# Reading substitutions in a minibinder against an EthD domain-containing protein

The target is an EthD domain-containing protein from leotiomyceta.

Target sequence: MADTPYTPLKTKDYLPLADKFPANAPITVVHMLQFHEVAKYPPSSPHGSLAPVTGREAFHQRYMPAAAAAAQEVGITPAETRFFFTSVVNLLSHNGDVAWDVVAARRYQSFGEYARYQASEAYTTNAVPHRDAALKNWSLVACLEQDVPTF

Starting binder sequence: MKLTDEEIDQLLENQGFAPILTPEQVEKLKALSRDGTPQELTPEEKAIFLAIAWFFGGSEEFAFLYEYVK

Folding the sequences together gives this model.
């Protein structure tokens, strides 16, 4: 069976969404990621001459370095990784062909800082092509930090 | 903060970097963690170590790498 054609992950300018959050409140972005078995670049991509790799390899070897370089260039505060799980057992899914490989959470100082980073030229030009090539499916949600009750 | 060699191995495995790094590159990382012994890093190695620091340095396990990948 042939692999699904390259489908870019839908990206939106997150900047207009900043109004949904308090300007200075920390947020946590929760990630659910599923890798392609083989990373998929569009036929017209300048990255098409790169050595073939798995989706996971493209994510770690290509996306993550570019994303980190973009964060440094933009000058955002290093995000706090709350968790990053790669041993994932999928118990129940309405869509039977989605199986998450990674569940992770990263905390940013504000949604505006996160949105500026994600919308930056460095991130969109250098990191996004590799992210899109690596990921078969993803879901990202941004959450306000809330106190955990103590008993 | 200093990580033991075993802690570095476990963190790299848990975070998906173990199959990405060569044994020589892992030793460079461990040497930097132990005492900051100077390591010659290629631009590719600097980029990967920067990624490790950015994605996993928030709890300070790998934050020390920022000094060596600028």

All structures and binding changes here are computed predictions, not measurements.

## 1. A51H/F55Q/Y66D

Problem: Is the binder variant A51H/F55Q/Y66D predicted to be affinity-enhancing, affinity-reducing or neutral?

Solution: Affinity-reducing, so the starting design remains the current lead. In the lead's third helix, A51 rests against target M64 and P65, and F55 against target M64, A67 and R106. Binder Y66 only grazes target P78. The candidate cannot be placed reliably, perhaps because polar side chains suit this largely nonpolar patch poorly, but no single substitution can be blamed.

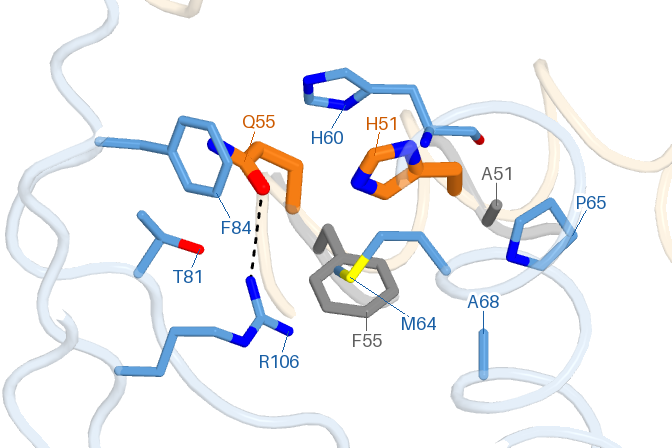
F55Q and A51H near target M64, P65 and R106, with old side chains gray, new ones orange and target residues blue. These views use one predicted model apiece and draw its polar contacts as dashes; the text follows the consensus of the predictions, so the two can differ.

## 2. F55A

Problem: Does F55A raise, lower or preserve predicted binding?

Solution: It lowers it, and the lead stays. Besides burying its ring, binder F55 uses its backbone to hydrogen-bond with target T81 and R106. Alanine has the same backbone atoms, yet gives no dependable pose, suggesting that the ring helps hold this segment in place.

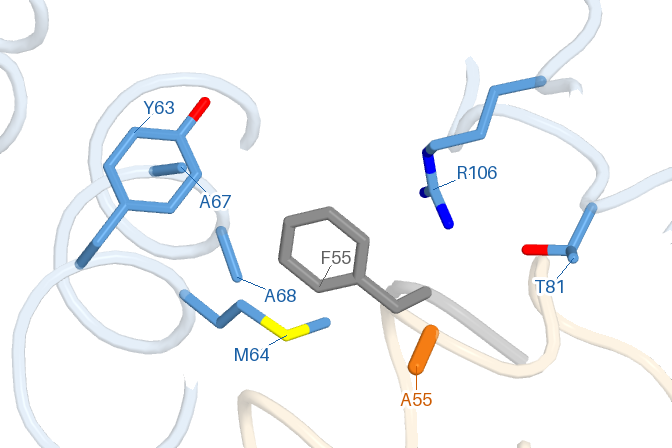
F55A beside target M64, A67, T81 and R106.

## 3. Q15R/F17L/A51G

Problem: Does Q15R/F17L/A51G reduce the binder's predicted affinity?

Solution: No, it seems steady, and the lead is kept. Binder position 15 loses its backbone hydrogen bond to target H60. L17 merely brushes that histidine, where F17 lay against both it and target M64, and G51 has only faint contact with target M64 and P65. These thinner contacts do not explain the even result.

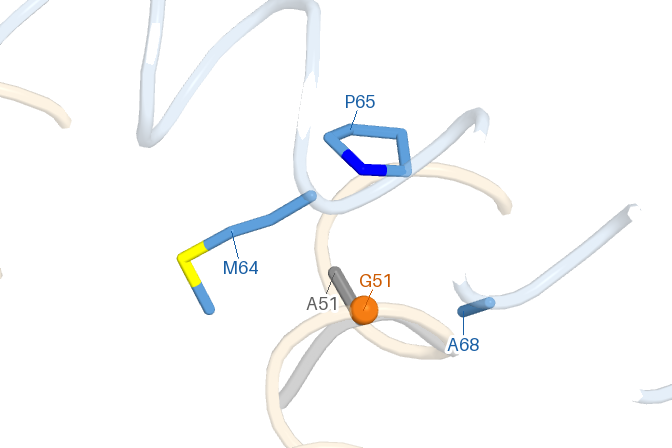
A51G beside target M64, P65 and A68.

## 4. F55H

Problem: How does predicted affinity change with F55H?

Solution: It holds steady, and the lead stands. Binder H55 keeps the backbone bonds to target T81 and R106 and sits against target M64 and F84. Its neighbour W54 gains target A67 but leaves I76, T77 and P78. Since histidine is tolerated and alanine is not, a flat ring may matter more here than a strictly nonpolar side chain.

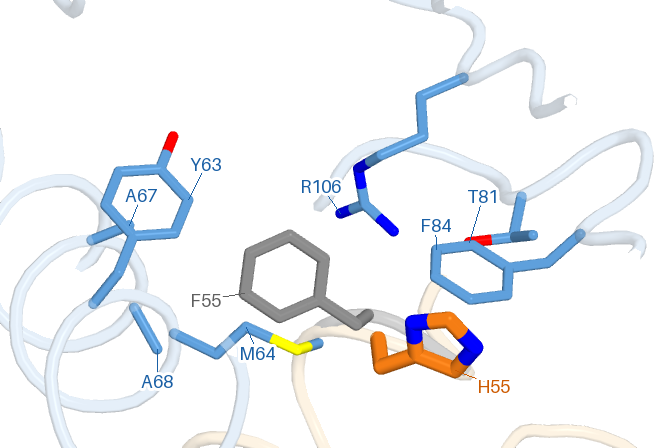
F55H among target M64, T81, F84 and R106.

## 5. A47F/F55M/F56I

Problem: In the model, does A47F/F55M/F56I tighten or loosen the complex?

Solution: It loosens the modelled complex and is dropped. The lead's A47 skims target P65, its F55 and F56 both cover target M64, and F56 also reaches target F84. The replacements are all hydrophobic, yet no trustworthy pose emerges. Lost ring shape or added bulk at binder position 47 could be responsible.

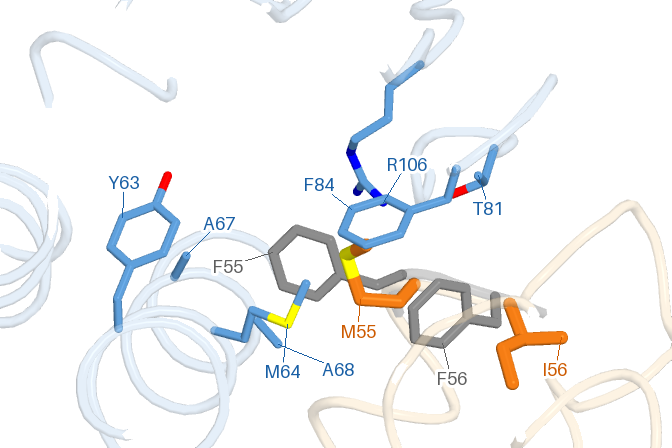
F55M and F56I near target M64, F84 and R106.

## 6. I20N/G58N

Problem: Where does I20N/G58N stand against the current lead in predicted binding?

Solution: Level with it, so nothing is carried forward. Binder I20, in a loop, leans on target E57, H60 and Q61, whereas N20 only grazes the latter two. Binder position 58 stays marginal near target E80 and T81. Hydrophobic contact with the polar surface facing position 20 appears dispensable.

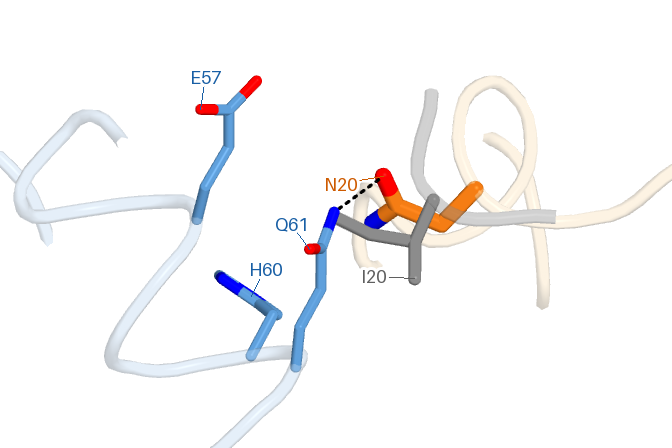
I20N beside target E57, H60 and Q61.

## 7. F17Y

Problem: In the model, is F17Y affinity-enhancing, affinity-reducing or neutral?

Solution: Affinity-enhancing, and it becomes the current lead. Binder Y17 keeps the ring's contact with target H60 and M64, while its hydroxyl adds a hydrogen bond to the H60 backbone. The gain plausibly comes from adding a polar anchor without sacrificing packing.

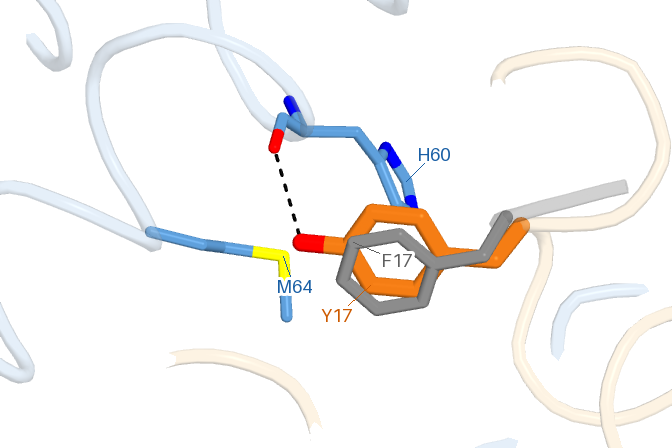
F17Y beside target H60 and M64.

## 8. Q15S

Problem: Is Q15S expected to raise, lower or preserve binding?

Solution: It raises predicted binding and joins F17Y in the lead. At the end of the binder's first helix, serine keeps the backbone hydrogen bond to target H60. Elsewhere, binder F55 loses its backbone bond to target R106. The contacts offer no clear reason for the gain.

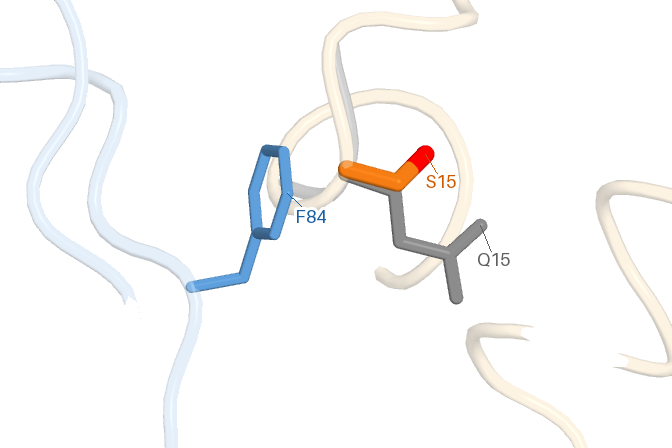
Q15S near target F84.

## 9. S15G/I48L

Problem: Does S15G/I48L weaken predicted affinity for the target?

Solution: No, it appears unchanged, and the lead is retained. Binder G15 gives up the bond to target H60, and L48, like I48, makes only glancing contact around target P65. Binder F55 regains its bond to target R106 while F56 slips off target F84, so gains and losses may cancel.

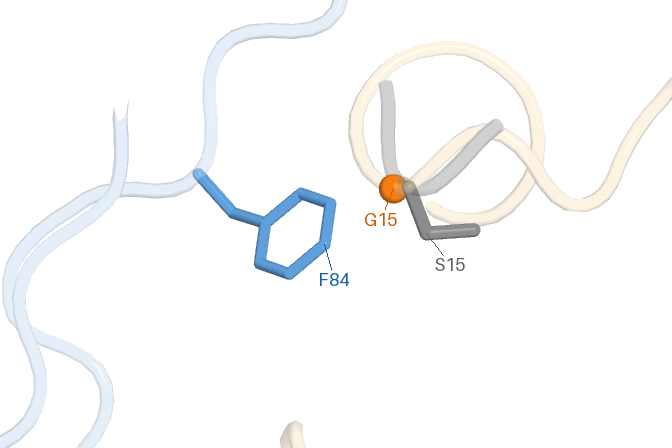
S15G near target F84.

## 10. W54M

Problem: What happens to predicted affinity with W54M?

Solution: It falls sharply, and the lead stays. Binder W54 spans target A68 and A71 on a helix and the adjoining loop from I76 to A79. With methionine, the model finds no convincing placement. A narrow, flexible chain probably cannot brace this surface as a broad, rigid ring does.

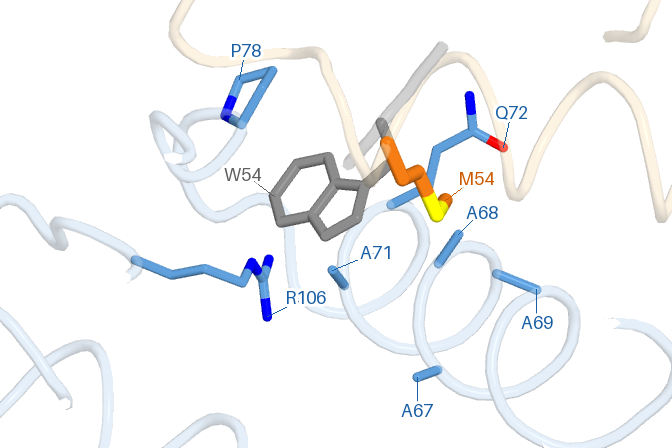
W54M overlaid on the lead's pose, near target A68, A71 and P78.

## 11. I20D/W54F

Problem: Does I20D/W54F make the modelled complex tighter or looser?

Solution: Tighter, and both substitutions enter the lead. Binder D20 trades isoleucine's nonpolar contacts for a salt bridge with target R56 and a hydrogen bond to target Q61, against which it still rests. The backbone of binder G16 also bonds to target R56. Binder F54 covers less than tryptophan but keeps a ring on target A68, A71 and P78. Charge pairing is an appealing explanation, though this candidate cannot apportion the credit.

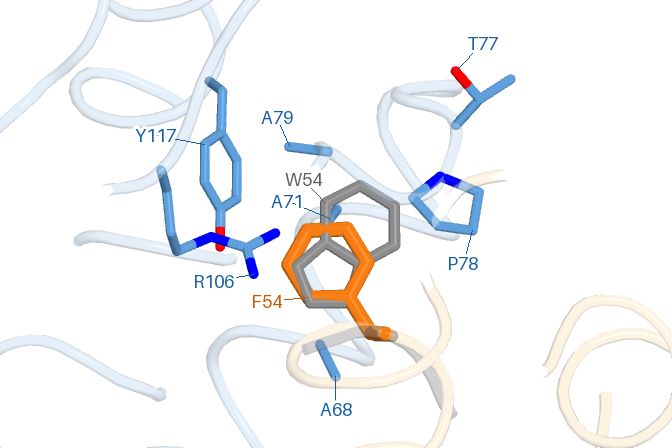
W54F beside target A68, A71 and P78.

## 12. E13D/A47R/F56N

Problem: How does E13D/A47R/F56N compare with the current lead in predicted binding?

Solution: It lands far behind and is discarded. Binder N56 abandons target M64 and F84 and only brushes A79. Binder D13 loses a faint contact with target T86, and R47 remains peripheral. Binder F54 and G57 gain backbone bonds to target A79, but S15 and G16 lose theirs to target H60 and R56. Removing the ring at binder position 56 is a likely, though unisolated, cause.

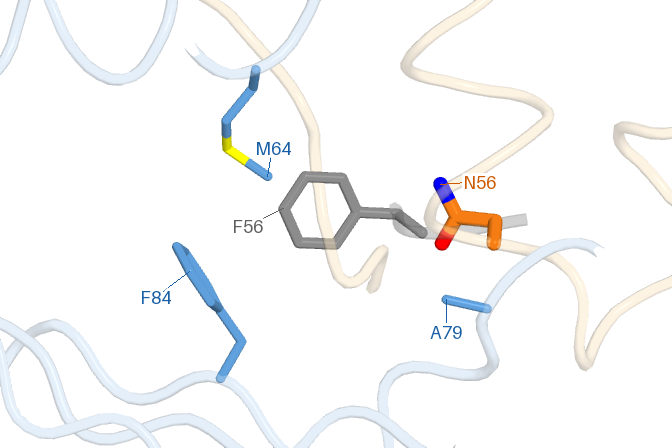
F56N near target M64, A79 and F84.

## 13. A51L/G58R

Problem: Would the model class A51L/G58R as affinity-enhancing, affinity-reducing or neutral?

Solution: Strongly affinity-reducing, leaving the lead as it is. Binder A51 fits closely against target M64 and P65, while G58 has no lasting target contact. The candidate has no reliable pose. Leucine may crowd the target helix, or replacing glycine may strain the binder's loop.

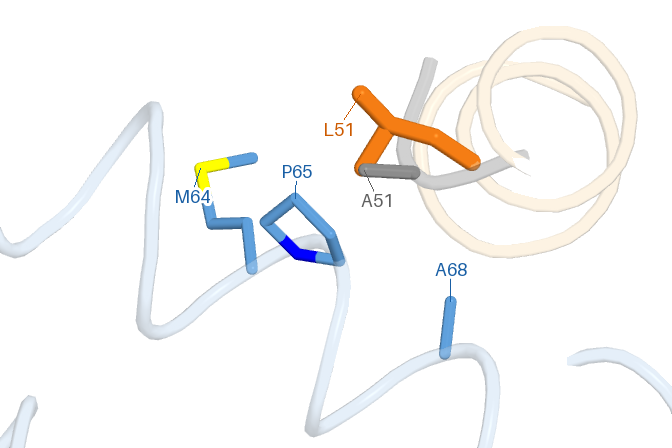
A51L beside target M64, P65 and A68.

## 14. S15K/L50Y/Y66R

Problem: Does S15K/L50Y/Y66R raise, lower or preserve computed binding?

Solution: It lowers it greatly and is set aside. In the lead, S15 bonds to target H60, L50 lies on target A68 and A69, and Y66 rests on target P78. The candidate cannot be positioned with confidence, so the cause is unresolved. Arginine at binder position 15 was tolerated in candidate 3, which argues against blaming a long, positive side chain there.

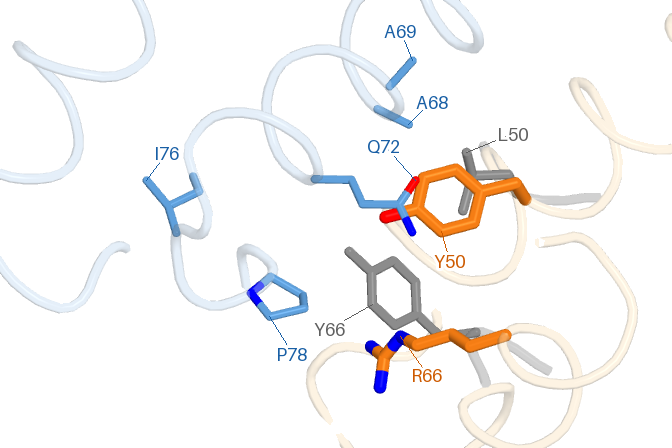
L50Y and Y66R near target A68, A69 and P78.

## 15. F54M

Problem: Does F54M reduce modelled affinity?

Solution: Yes, it seems to drop steeply, and the lead keeps F54. Binder M54 meets the same target residues, A68, A71 and P78, so their identity does not explain the loss. Methionine has now fared badly in place of both tryptophan and phenylalanine, which points to a preference for an aromatic ring.

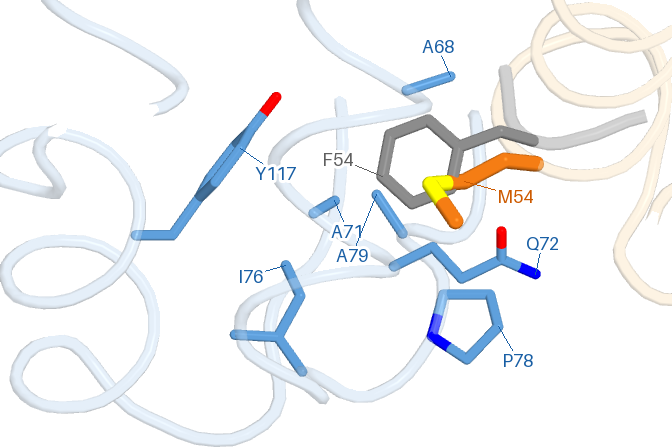
F54M beside target A68, A71 and P78.

## 16. I48M/G57A/Y68L

Problem: What change in predicted affinity follows I48M/G57A/Y68L?

Solution: It rises, and all three substitutions pass into the lead. Binder M48 still only skims target P65, and binder A57 and L68 make no persistent target contact. Elsewhere, binder P19, F56 and F62 settle against target R56, T81 and Q72, respectively. Binder L50 leaves target A68 and A69, and A51 leaves target M64. The benefit may be an indirect reseating of the binder, with no one substitution singled out.

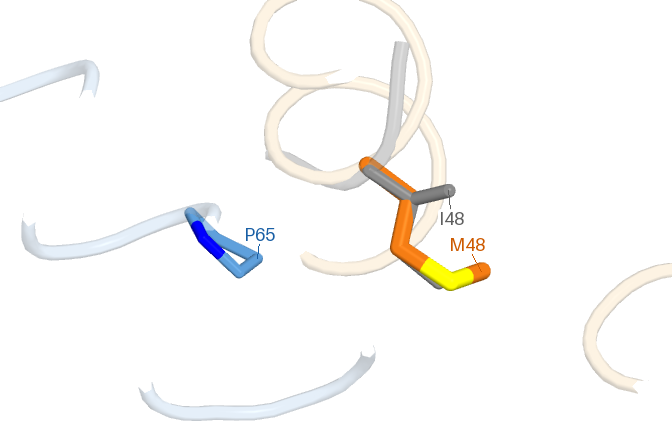
I48M near target P65.

## 17. A51S/F56Q

Problem: Is A51S/F56Q predicted to tighten or loosen the complex?

Solution: It loosens the modelled complex considerably, so the lead holds. Binder S51 stays on target P65 and adds M64, but Q56 only grazes target A79 and T81, where F56 lay against M64, T81 and F84. Binder S15, P19 and F62 also lose contacts. As in candidate 12, an amide seems a poor substitute for this ring, though serine may contribute.

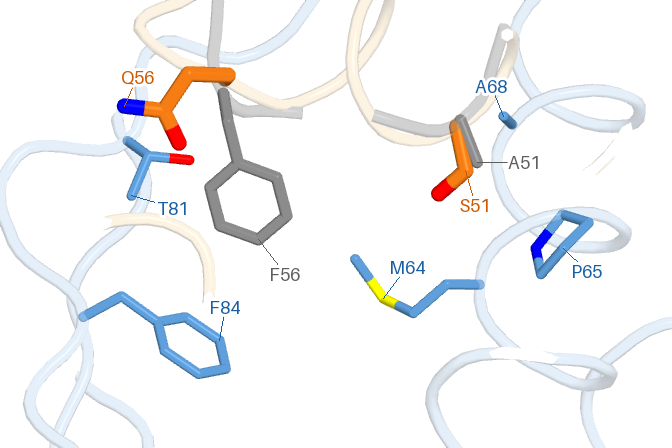
A51S and F56Q near target M64, P65, T81 and F84.

## 18. P23D/F55W/F62Y

Problem: Where does P23D/F55W/F62Y rank against the current lead in predicted binding?

Solution: Ahead, making it the new lead. Binder W55 retains contact with target M64, A67, A68 and R106 and extends to Y117. Its indole NH hydrogen-bonds to the target M64 backbone, while its own backbone keeps the bond to T81 but loses that to R106. Binder Y62 sits on target Q72 and P78 as F62 did, and position 23 still has no stable target contact. Tryptophan is the likeliest contributor, but is not tested alone.

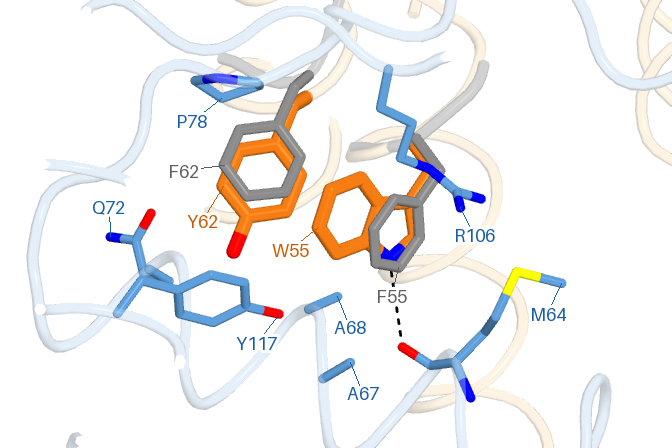
F55W and F62Y among target M64, Q72, P78, R106 and Y117.

## 19. D20A

Problem: Is D20A affinity-enhancing, affinity-reducing or neutral in the prediction?

Solution: Affinity-reducing, so the lead keeps D20. Alanine forfeits the salt bridge with target R56 and the side-chain hydrogen bond to target Q61. Backbone bonds from binder A20 to target Q61 and from binder G16 to target H60 apparently do not compensate. This lone substitution supports a role for the carboxylate.

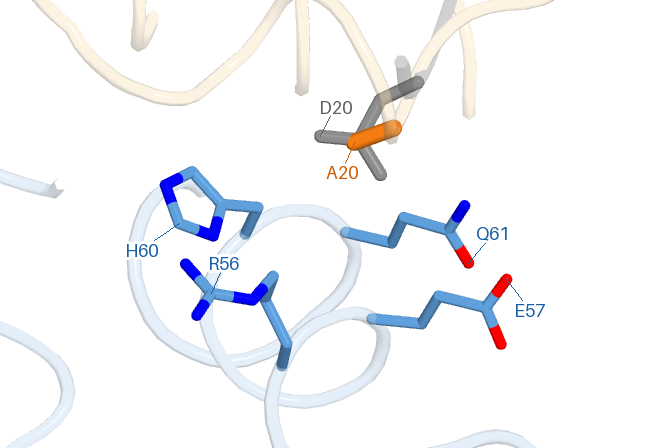
D20A beside target R56, H60 and Q61.

## What this target wants

The best design is candidate 18, carrying Q15S/F17Y/I20D/P23D/I48M/W54F/F55W/G57A/F62Y/Y68L. Its interface is confidently modelled, and its predicted binding is far better than the starting design's.

Final binder sequence: MKLTDEEIDQLLENSGYAPDLTDEQVEKLKALSRDGTPQELTPEEKAMFLAIAFWFAGSEEYAFLYELVK

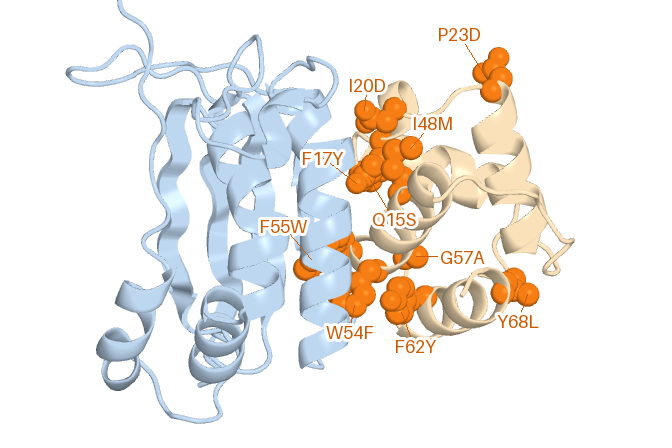
The whole final complex, with the target pale blue, the binder pale orange and side chains that differ from the start as orange spheres.

The predictions favor an aromatic core at binder positions 54 to 56. F54 covers target A68, A71, Q72, I76 and P78, and pairs its backbone with target A79. W55 reaches from target M64 to R106 and Y117, and F56 lies on target M64, T81 and F84. Beside this core, a small A51 fits against target P65, M48 meets target Q61, and Y62 covers target Q72 and P78.

Around target R56, H60 and Q61, the predictions favor well-placed polar groups: serine at binder position 15, tyrosine at 17 to combine packing with a hydrogen bond, and aspartate at 20 to pair with the arginine.

The clearest things to avoid, in the model, are methionine at binder position 54 and alanine at 55 or 20. Removing the ring at 56 or enlarging 51 also looks unfavorable, although those changes appear only alongside other substitutions.